# Minibinder design against a Sphingomonas phasin domain-containing protein

Target sequence: MTDDRNDMGRAAADAAQNATDRMRASGQHMLESGSTISTKILDQVESNTQEAFAAMRAAAQAKDLSQVMQIQSDYLRTQGQRSMEQAREIGQLIMQFGRASVSPGGGSDAA

Starting binder: SSMPDFEELKEAIKNLDPNDEEEIEEIIKRLNSVADKYQEIARRVVENPDDEDLLEEYVEIVEELLEYAPEIAELIRALREKLQ

In silico complex, binder last:
Amino acid sequence: MTDDRNDMGRAAADAAQNATDRMRASGQHMLESGSTISTKILDQVESNTQEAFAAMRAAAQAKDLSQVMQIQSDYLRTQGQRSMEQAREIGQLIMQFGRASVSPGGGSDAA
Amino acid sequence: SSMPDFEELKEAIKNLDPNDEEEIEEIIKRLNSVADKYQEIARRVVENPDDEDLLEEYVEIVEELLEYAPEIAELIRALREKLQ
Repeated sequence: MTDDRNDMGRAAADAAQNATDRMRASGQHMLESGSTISTKILDQVESNTQEAFAAMRAAAQAKDLSQVMQIQSDYLRTQGQRSMEQAREIGQLIMQFGRASVSPGGGSDAA
Repeated sequence: SSMPDFEELKEAIKNLDPNDEEEIEEIIKRLNSVADKYQEIARRVVENPDDEDLLEEYVEIVEELLEYAPEIAELIRALREKLQ
């Protein structure tokens, strides 16, 4: 058993970092668009924080190191998945607002 | 330590103009740093499972973060109220 758990943790951490970078870029544009997107980002931050605390509480109740390692590996995997989903959500909202800003009074058809 | 200054962040949220997009982004980044801190130490432990000094650091960080859990939750709720 050659550290598959560690490999999954590193892959998850890398994915989380990449998704965080994309979310930051999307968030800058999104904050210019209004409070709806800011509220979505806050929901995402709340979820990240709640899941981290849940993992920490589970680790504090763990009976041995093996359980701690499993809890951490599961957290990292789900955090990586969650970060990718969060970046996709924000990107979709940005595209939605960008199209609405162009289409309803924008220019290509009416002006 | 590396935790955000709780009182400073609380004051920033209290005085926040909900149209100040740059300040909102900064506050959100600071709030998310708690999860980032846990993610980083968790990653290090998973990558170095036999490092006993790292495991001791992990325990210390987890205990510290858990002490701040109620304050961070309150800050998130306060920011949400400002953005309504």

The structures and effects on binding below are a model's predictions, plausible but never measured.

## 1. Asn32→Leu and Tyr38→Trp

With Asn32→Leu and Tyr38→Trp in the binder's second helix, predicted affinity falls sharply. In the starting design, Asn32 touches the target's Val45 and hydrogen-bonds to Asn48, while Tyr38 lies against target Ala52, Ala55, Met56 and Tyr75. Leucine cannot form that bond, and tryptophan may be too bulky, but the mutant has no reliable placement to inspect. The starting design remains the incumbent.

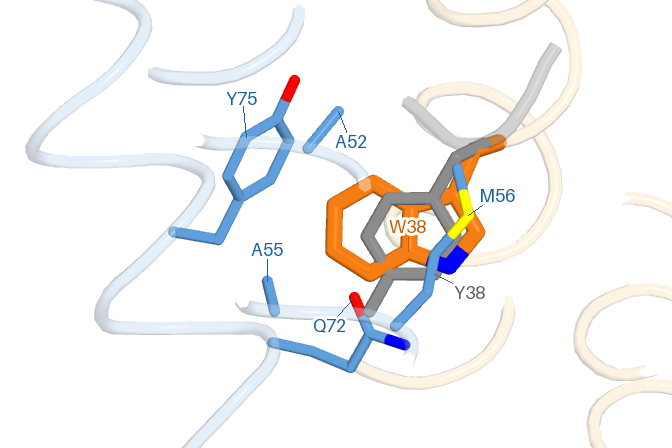
Tyr38→Trp beside Ala52, Ala55, Met56, Gln72 and Tyr75, with the old side chain gray, the new one orange and target residues blue. The close-ups each come from a single predicted structure, whose polar contacts are dashed; a bond that most other predictions lack is treated as absent in the text.

## 2. Glu21→Gln and Leu79→Asn

Glu21→Gln in helix 2 and Leu79→Asn in helix 3 are predicted to weaken binding greatly. Position 21 loses its contact with target Leu31. Asn79 still meets target Leu42, though a polar amide is a poor partner for leucine. The whole binder shifts, gaining contacts at target Ser38, Leu42 and Thr49 but losing others at Val45, Asn48 and Ala52.

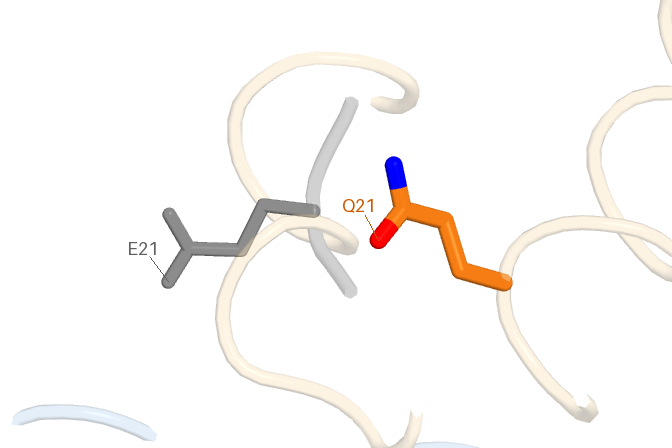
Glu21→Gln, with the old binder laid onto the new pose and no target residue near enough to draw.

## 3. Ala69→Ile and Arg80→Phe

The helix 3 pair Ala69→Ile and Arg80→Phe is expected to hurt badly. Ala69 sits against target Phe53, where a branched side chain may not fit. Arg80 rests on target Leu42 and forms salt bridges with Asp43 and Glu46, which phenylalanine cannot do. The new pose is too uncertain to test either explanation.

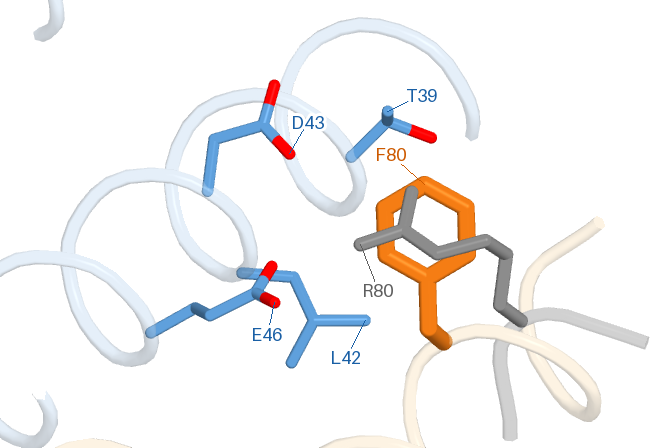
Arg80→Phe near target Thr39, Leu42, Asp43 and Glu46.

## 4. Leu66→Tyr and Leu79→Phe

When Leu66→Tyr and Leu79→Phe put aromatic rings on helix 3, the modelled interaction gets much weaker. Position 66 trades target Met56 for Phe53, while position 79 stays on Leu42. The rings may fit less snugly than the leucines, though the contacts hardly explain so large a loss.

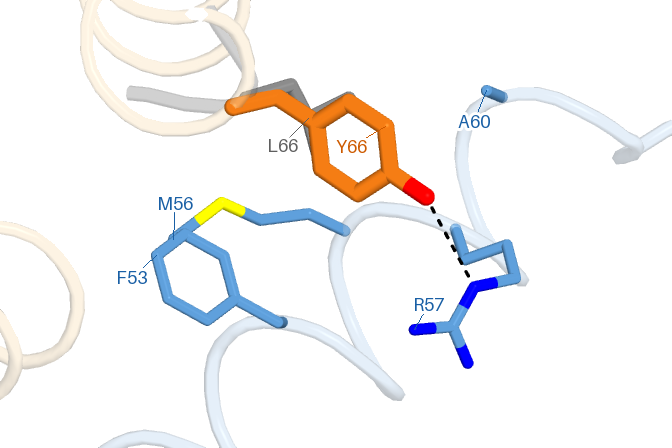
Leu66→Tyr near target Phe53, Met56, Arg57 and Ala60.

## 5. Glu21→Arg and Tyr58→His

Combining Glu21→Arg with Tyr58→His in helix 3 makes predicted affinity fall steeply. Tyr58 covers target Ala59, Val68 and Gln72 and hydrogen-bonds to the last of these. Histidine offers a smaller, more polar ring, and arginine reverses the charge beside target Leu31. The mutant finds no dependable pose, so the cause stays open.

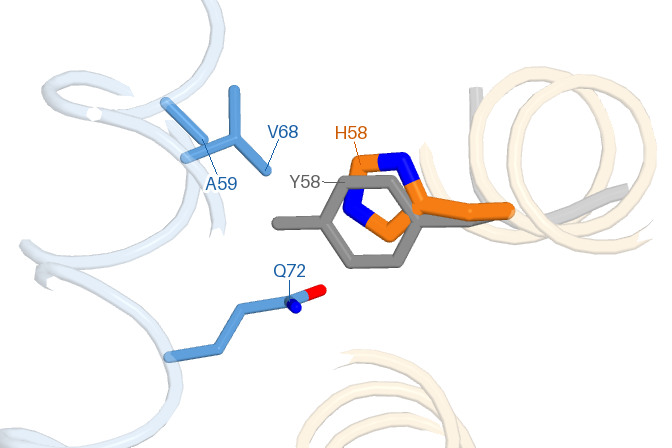
Tyr58→His near target Ala59, Val68 and Gln72, with the variant laid onto the earlier pose.

## 6. Ile28→Val and Glu47→Leu

Ile28→Val and Glu47→Leu, both in helix 2, are expected to hurt. Val28 keeps target Ile41 and adds Val45, and binder Glu21 picks up Gly34. Leu47, however, loses the glutamate's contact with target Arg10. Removing an acid near an arginine may be the cost, as may shrinking position 28.

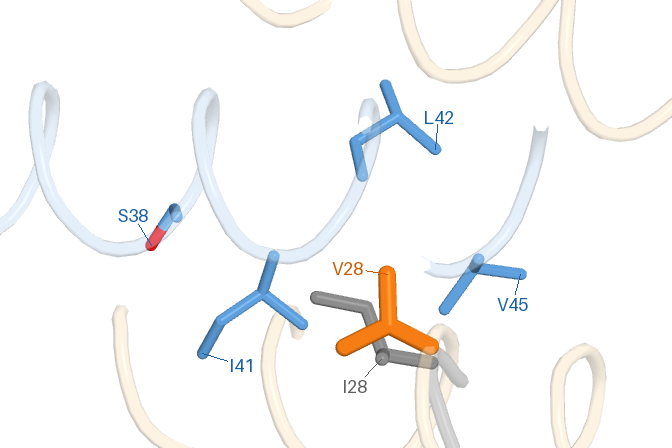
Ile28→Val near target Ser38, Ile41, Leu42 and Val45.

## 7. Ala35→Pro and Tyr38→Phe

Predicted affinity holds about level with Ala35→Pro and Tyr38→Phe in helix 2. Proline keeps alanine's contact with target Asn48 and reaches Thr49 too. Phe38 retains the tyrosine's partners and adds target Gln72, suggesting that the ring does most of the work here. The starting design is still the incumbent.

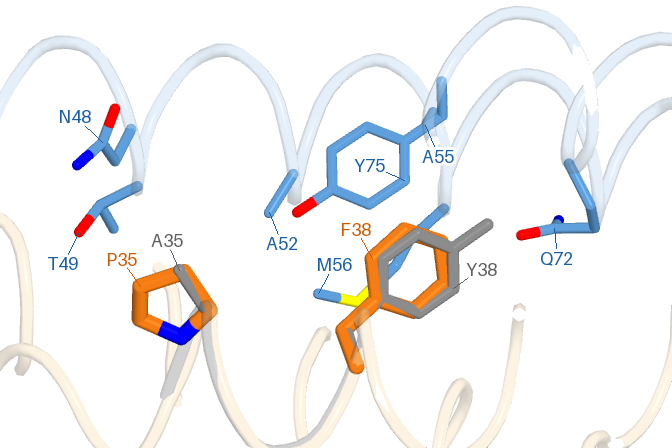
Tyr38→Phe and Ala35→Pro near target Asn48, Thr49, Ala52, Met56 and Tyr75.

## 8. Ala35→Gly and Leu55→Phe

Ala35→Gly, together with Leu55→Phe in helix 3, is predicted to weaken binding substantially. Phe55 meets target Leu65 as the leucine does. Gly35 leaves target Asn48 and only grazes Tyr75, while binder Asn32 and Ile76 lose hold of Val45 and Leu42, respectively. Glycine removes a packing surface and tends to loosen helices, making it the likelier cause.

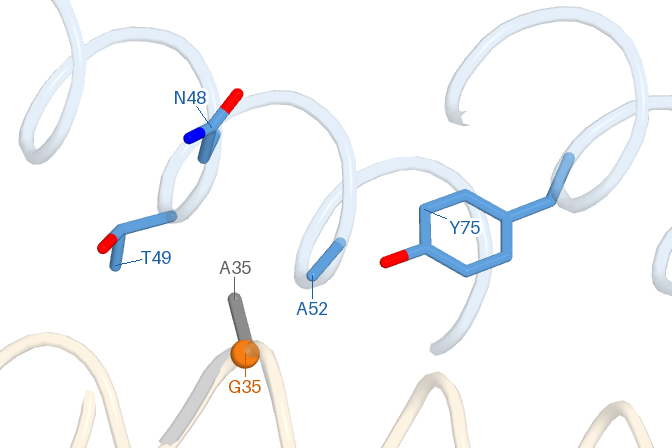
Ala35→Gly near target Asn48, Thr49, Ala52 and Tyr75.

## 9. Glu25→Leu and Ala35→Pro

With Glu25→Leu and Ala35→Pro in helix 2, the modelled interaction gets stronger. Pro35 again spans target Asn48 and Thr49. Position 25 leaves target Leu31 to brush Ser38 and Ile41, and binder Glu21 settles against Gly34. Proline's compact ring may fill space that alanine leaves, and losing a charge may suit this fairly nonpolar stretch. Proline brings no net gain in design 7, however, so it cannot simply take the credit. Both mutations carry forward in the new incumbent.

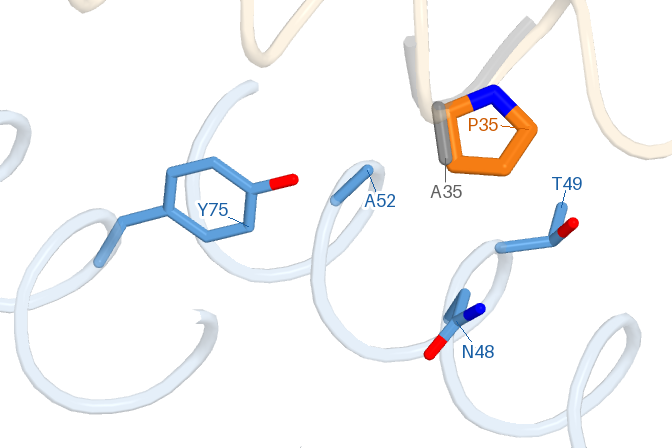
Ala35→Pro near target Asn48, Thr49, Ala52 and Tyr75.

## 10. Glu21→Lys and Tyr38→Phe

Predicted affinity falls when the incumbent takes Glu21→Lys and Tyr38→Phe. Glu21 now touches target Gly34 and hydrogen-bonds to the backbone of Ser35, whereas lysine only skims Leu31 and Ser35. Phe38 keeps its neighbors and adds Gln72. Binder Leu25 gains target Gln28 and Leu31, but binder Gln39 and Arg43 lose Tyr75 and Leu76. Since Phe38 seems tolerated in design 7, suspicion falls on the lysine.

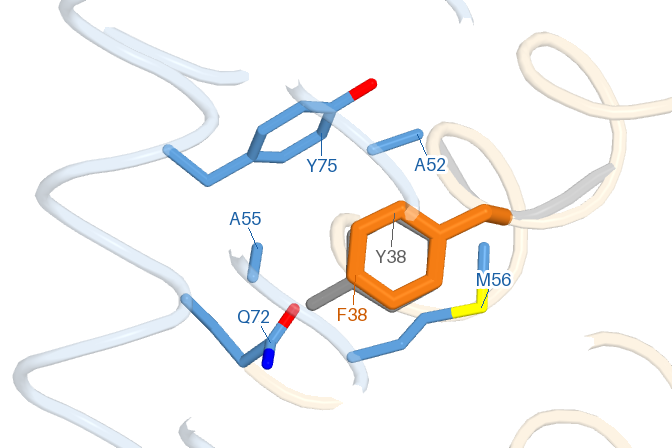
Tyr38→Phe near target Ala52, Ala55, Met56, Gln72 and Tyr75, with the old binder laid onto the new pose.

## 11. Pro49→Phe and Arg80→Glu

Pro49→Phe, in the loop between helices 2 and 3, and Arg80→Glu are expected to hurt severely. Phe49 barely reaches target Met69, which the proline rests against. Glu80 still touches target Leu42, but puts a negative charge beside Asp43 and Glu46. Replacing salt bridges with repulsion is a persuasive explanation, though the loop change may contribute.

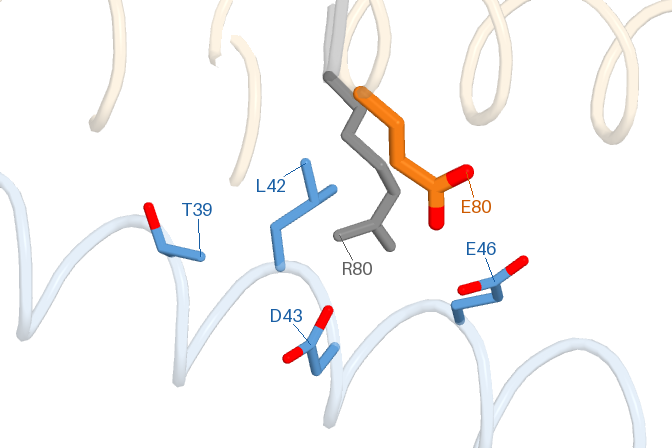
Arg80→Glu near target Thr39, Leu42, Asp43 and Glu46.

## 12. Ile24→Glu and Ile41→Lys

Ile24→Glu and Ile41→Lys, both in helix 2, are predicted to weaken binding. Position 24 only grazes target Ser38 before and after, and position 41 loses a faint contact with target Gln72. These small changes explain little. Swapping isoleucines for charged residues may instead disturb the binder's own packing.

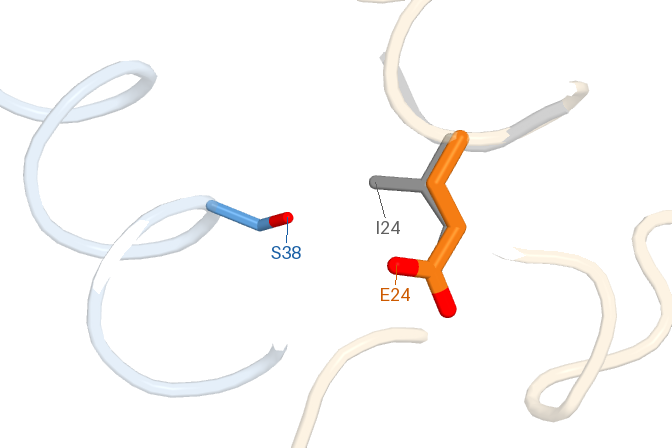
Ile24→Glu near target Ser38.

## 13. Tyr38→Phe and Leu55→Phe

The modelled interaction is essentially unchanged by Tyr38→Phe and Leu55→Phe, and the incumbent stays. Phe38 again adds target Gln72, which binder Val45 loses, and Phe55 keeps target Leu65. Both sites appear to accept phenylalanine, which points further toward Gly35 in design 8 and Lys21 in design 10.

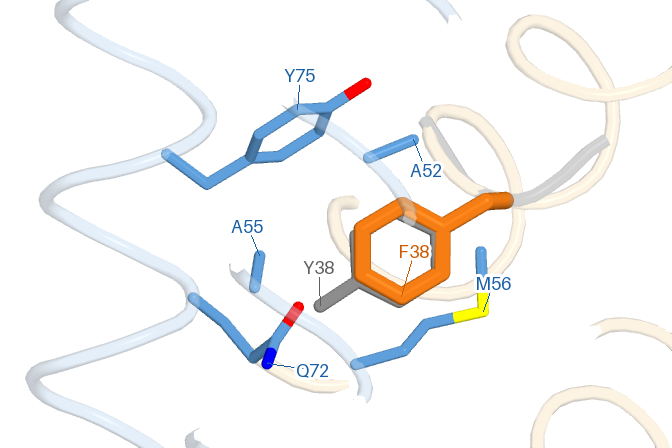
Tyr38→Phe near target Ala52, Ala55, Met56, Gln72 and Tyr75.

## 14. Asn32→Gln and Tyr58→Phe

Predicted affinity rises with Asn32→Gln and Tyr58→Phe. The longer Gln32 preserves both the packing on target Val45 and the hydrogen bond to Asn48. Phe58 keeps target Val68 and Gln72, and by this stage Tyr58 has no hydrogen bond to Gln72 to give up. Binder Tyr38 now forms one with Gln72, while binder Val45 loses contact with it. Shedding an unused hydroxyl or giving the amide more reach could each help. The pair is carried forward as the new incumbent.

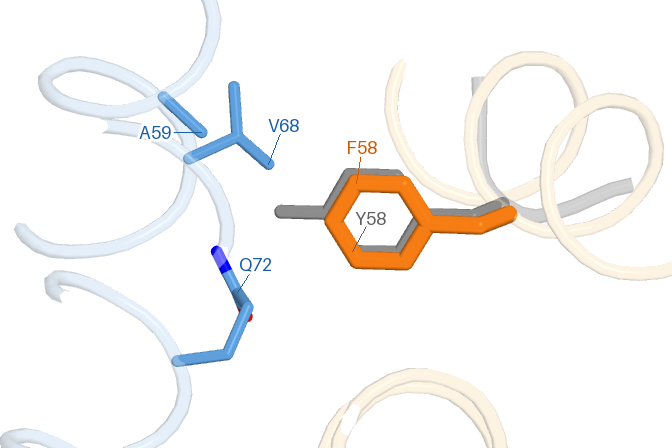
Tyr58→Phe near target Ala59, Val68 and Gln72.

## 15. Leu25→Thr and Ile28→Tyr

Leu25→Thr and Ile28→Tyr leave predicted affinity about where it is. Ile28 now lies on target Leu42; tyrosine extends this to Ile41 and Ser38, hydrogen-bonding to the serine's side chain and backbone. Meanwhile, Thr25 has no stable contact, binder Glu21 loses Gly34 and its own bond to Ser38, and binder Gln32 loses Val45. Gains and losses may cancel, and the incumbent stays.

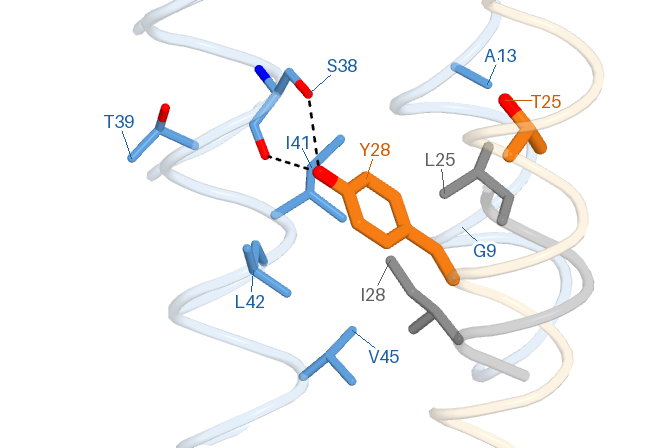
Ile28→Tyr and Leu25→Thr, with target residues including Ser38, Ile41, Leu42 and Val45.

## 16. Ile24→Val and Ile28→Leu

Ile24→Val and Ile28→Leu are expected to make little difference. Val24 skims target Ser38 as isoleucine does. Leu28 adds target Ile41 to Leu42, while binder Gln32 loses Val45. These conservative swaps seem merely to redistribute packing, and neither is kept.

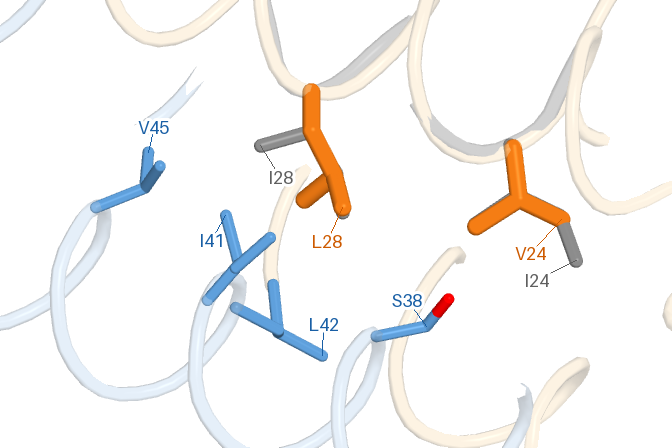
Ile28→Leu and Ile24→Val near target Ser38, Ile41, Leu42 and Val45, with the old binder laid onto the new pose.

## What the predictions favor

Design 14 is the best overall, carrying Glu25→Leu, Asn32→Gln, Ala35→Pro and Tyr58→Phe. Its interface is confidently modelled, and it is predicted to bind much more strongly than the starting design.

Final binder: SSMPDFEELKEAIKNLDPNDEEEILEIIKRLQSVPDKYQEIARRVVENPDDEDLLEEFVEIVEELLEYAPEIAELIRALREKLQ

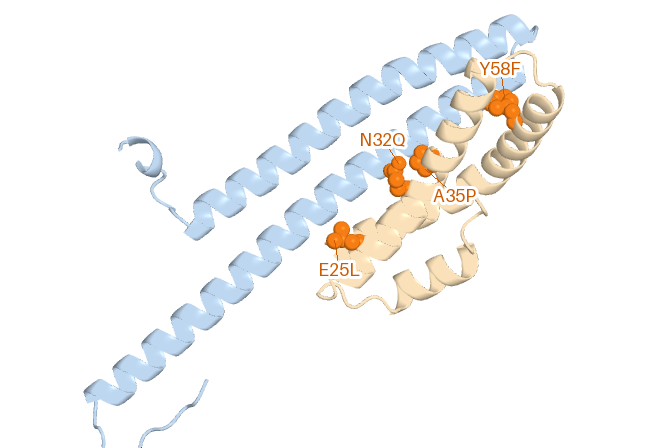
The final complex, with the target pale blue, the binder pale orange and side chains that differ from the start as orange spheres.

Every design changes a pair of residues, so single-position preferences are inferences. The predictions favor a largely nonpolar face on binder helices 2 and 3. It needs tyrosine or phenylalanine at 38, against target Ala52, Ala55, Met56 and Tyr75, and does well with phenylalanine at 58, against Val68 and Gln72. Binder Val62, Leu65 and Leu66 cover target Met56; Ala69 and Ile72 meet Phe53; Ile28, Ile76 and Leu79 surround Leu42; and Ala42 and Val46 lie on Gln72 and Leu76. Compact proline suits position 35, beside target Asn48 and Thr49.

The favored polar residues are arginine at 80 for target Asp43 and Glu46, an amide at 32 for Asn48, and glutamate at 21 near Gly34 and Ser38. Positions 28 and 55 allow some variety among sizable hydrophobic side chains. The predictions argue against an acid at 80, a positive charge at 21, glycine at 35, charges at 24 and 41, and extra bulk at 38, 66, 69 and 79.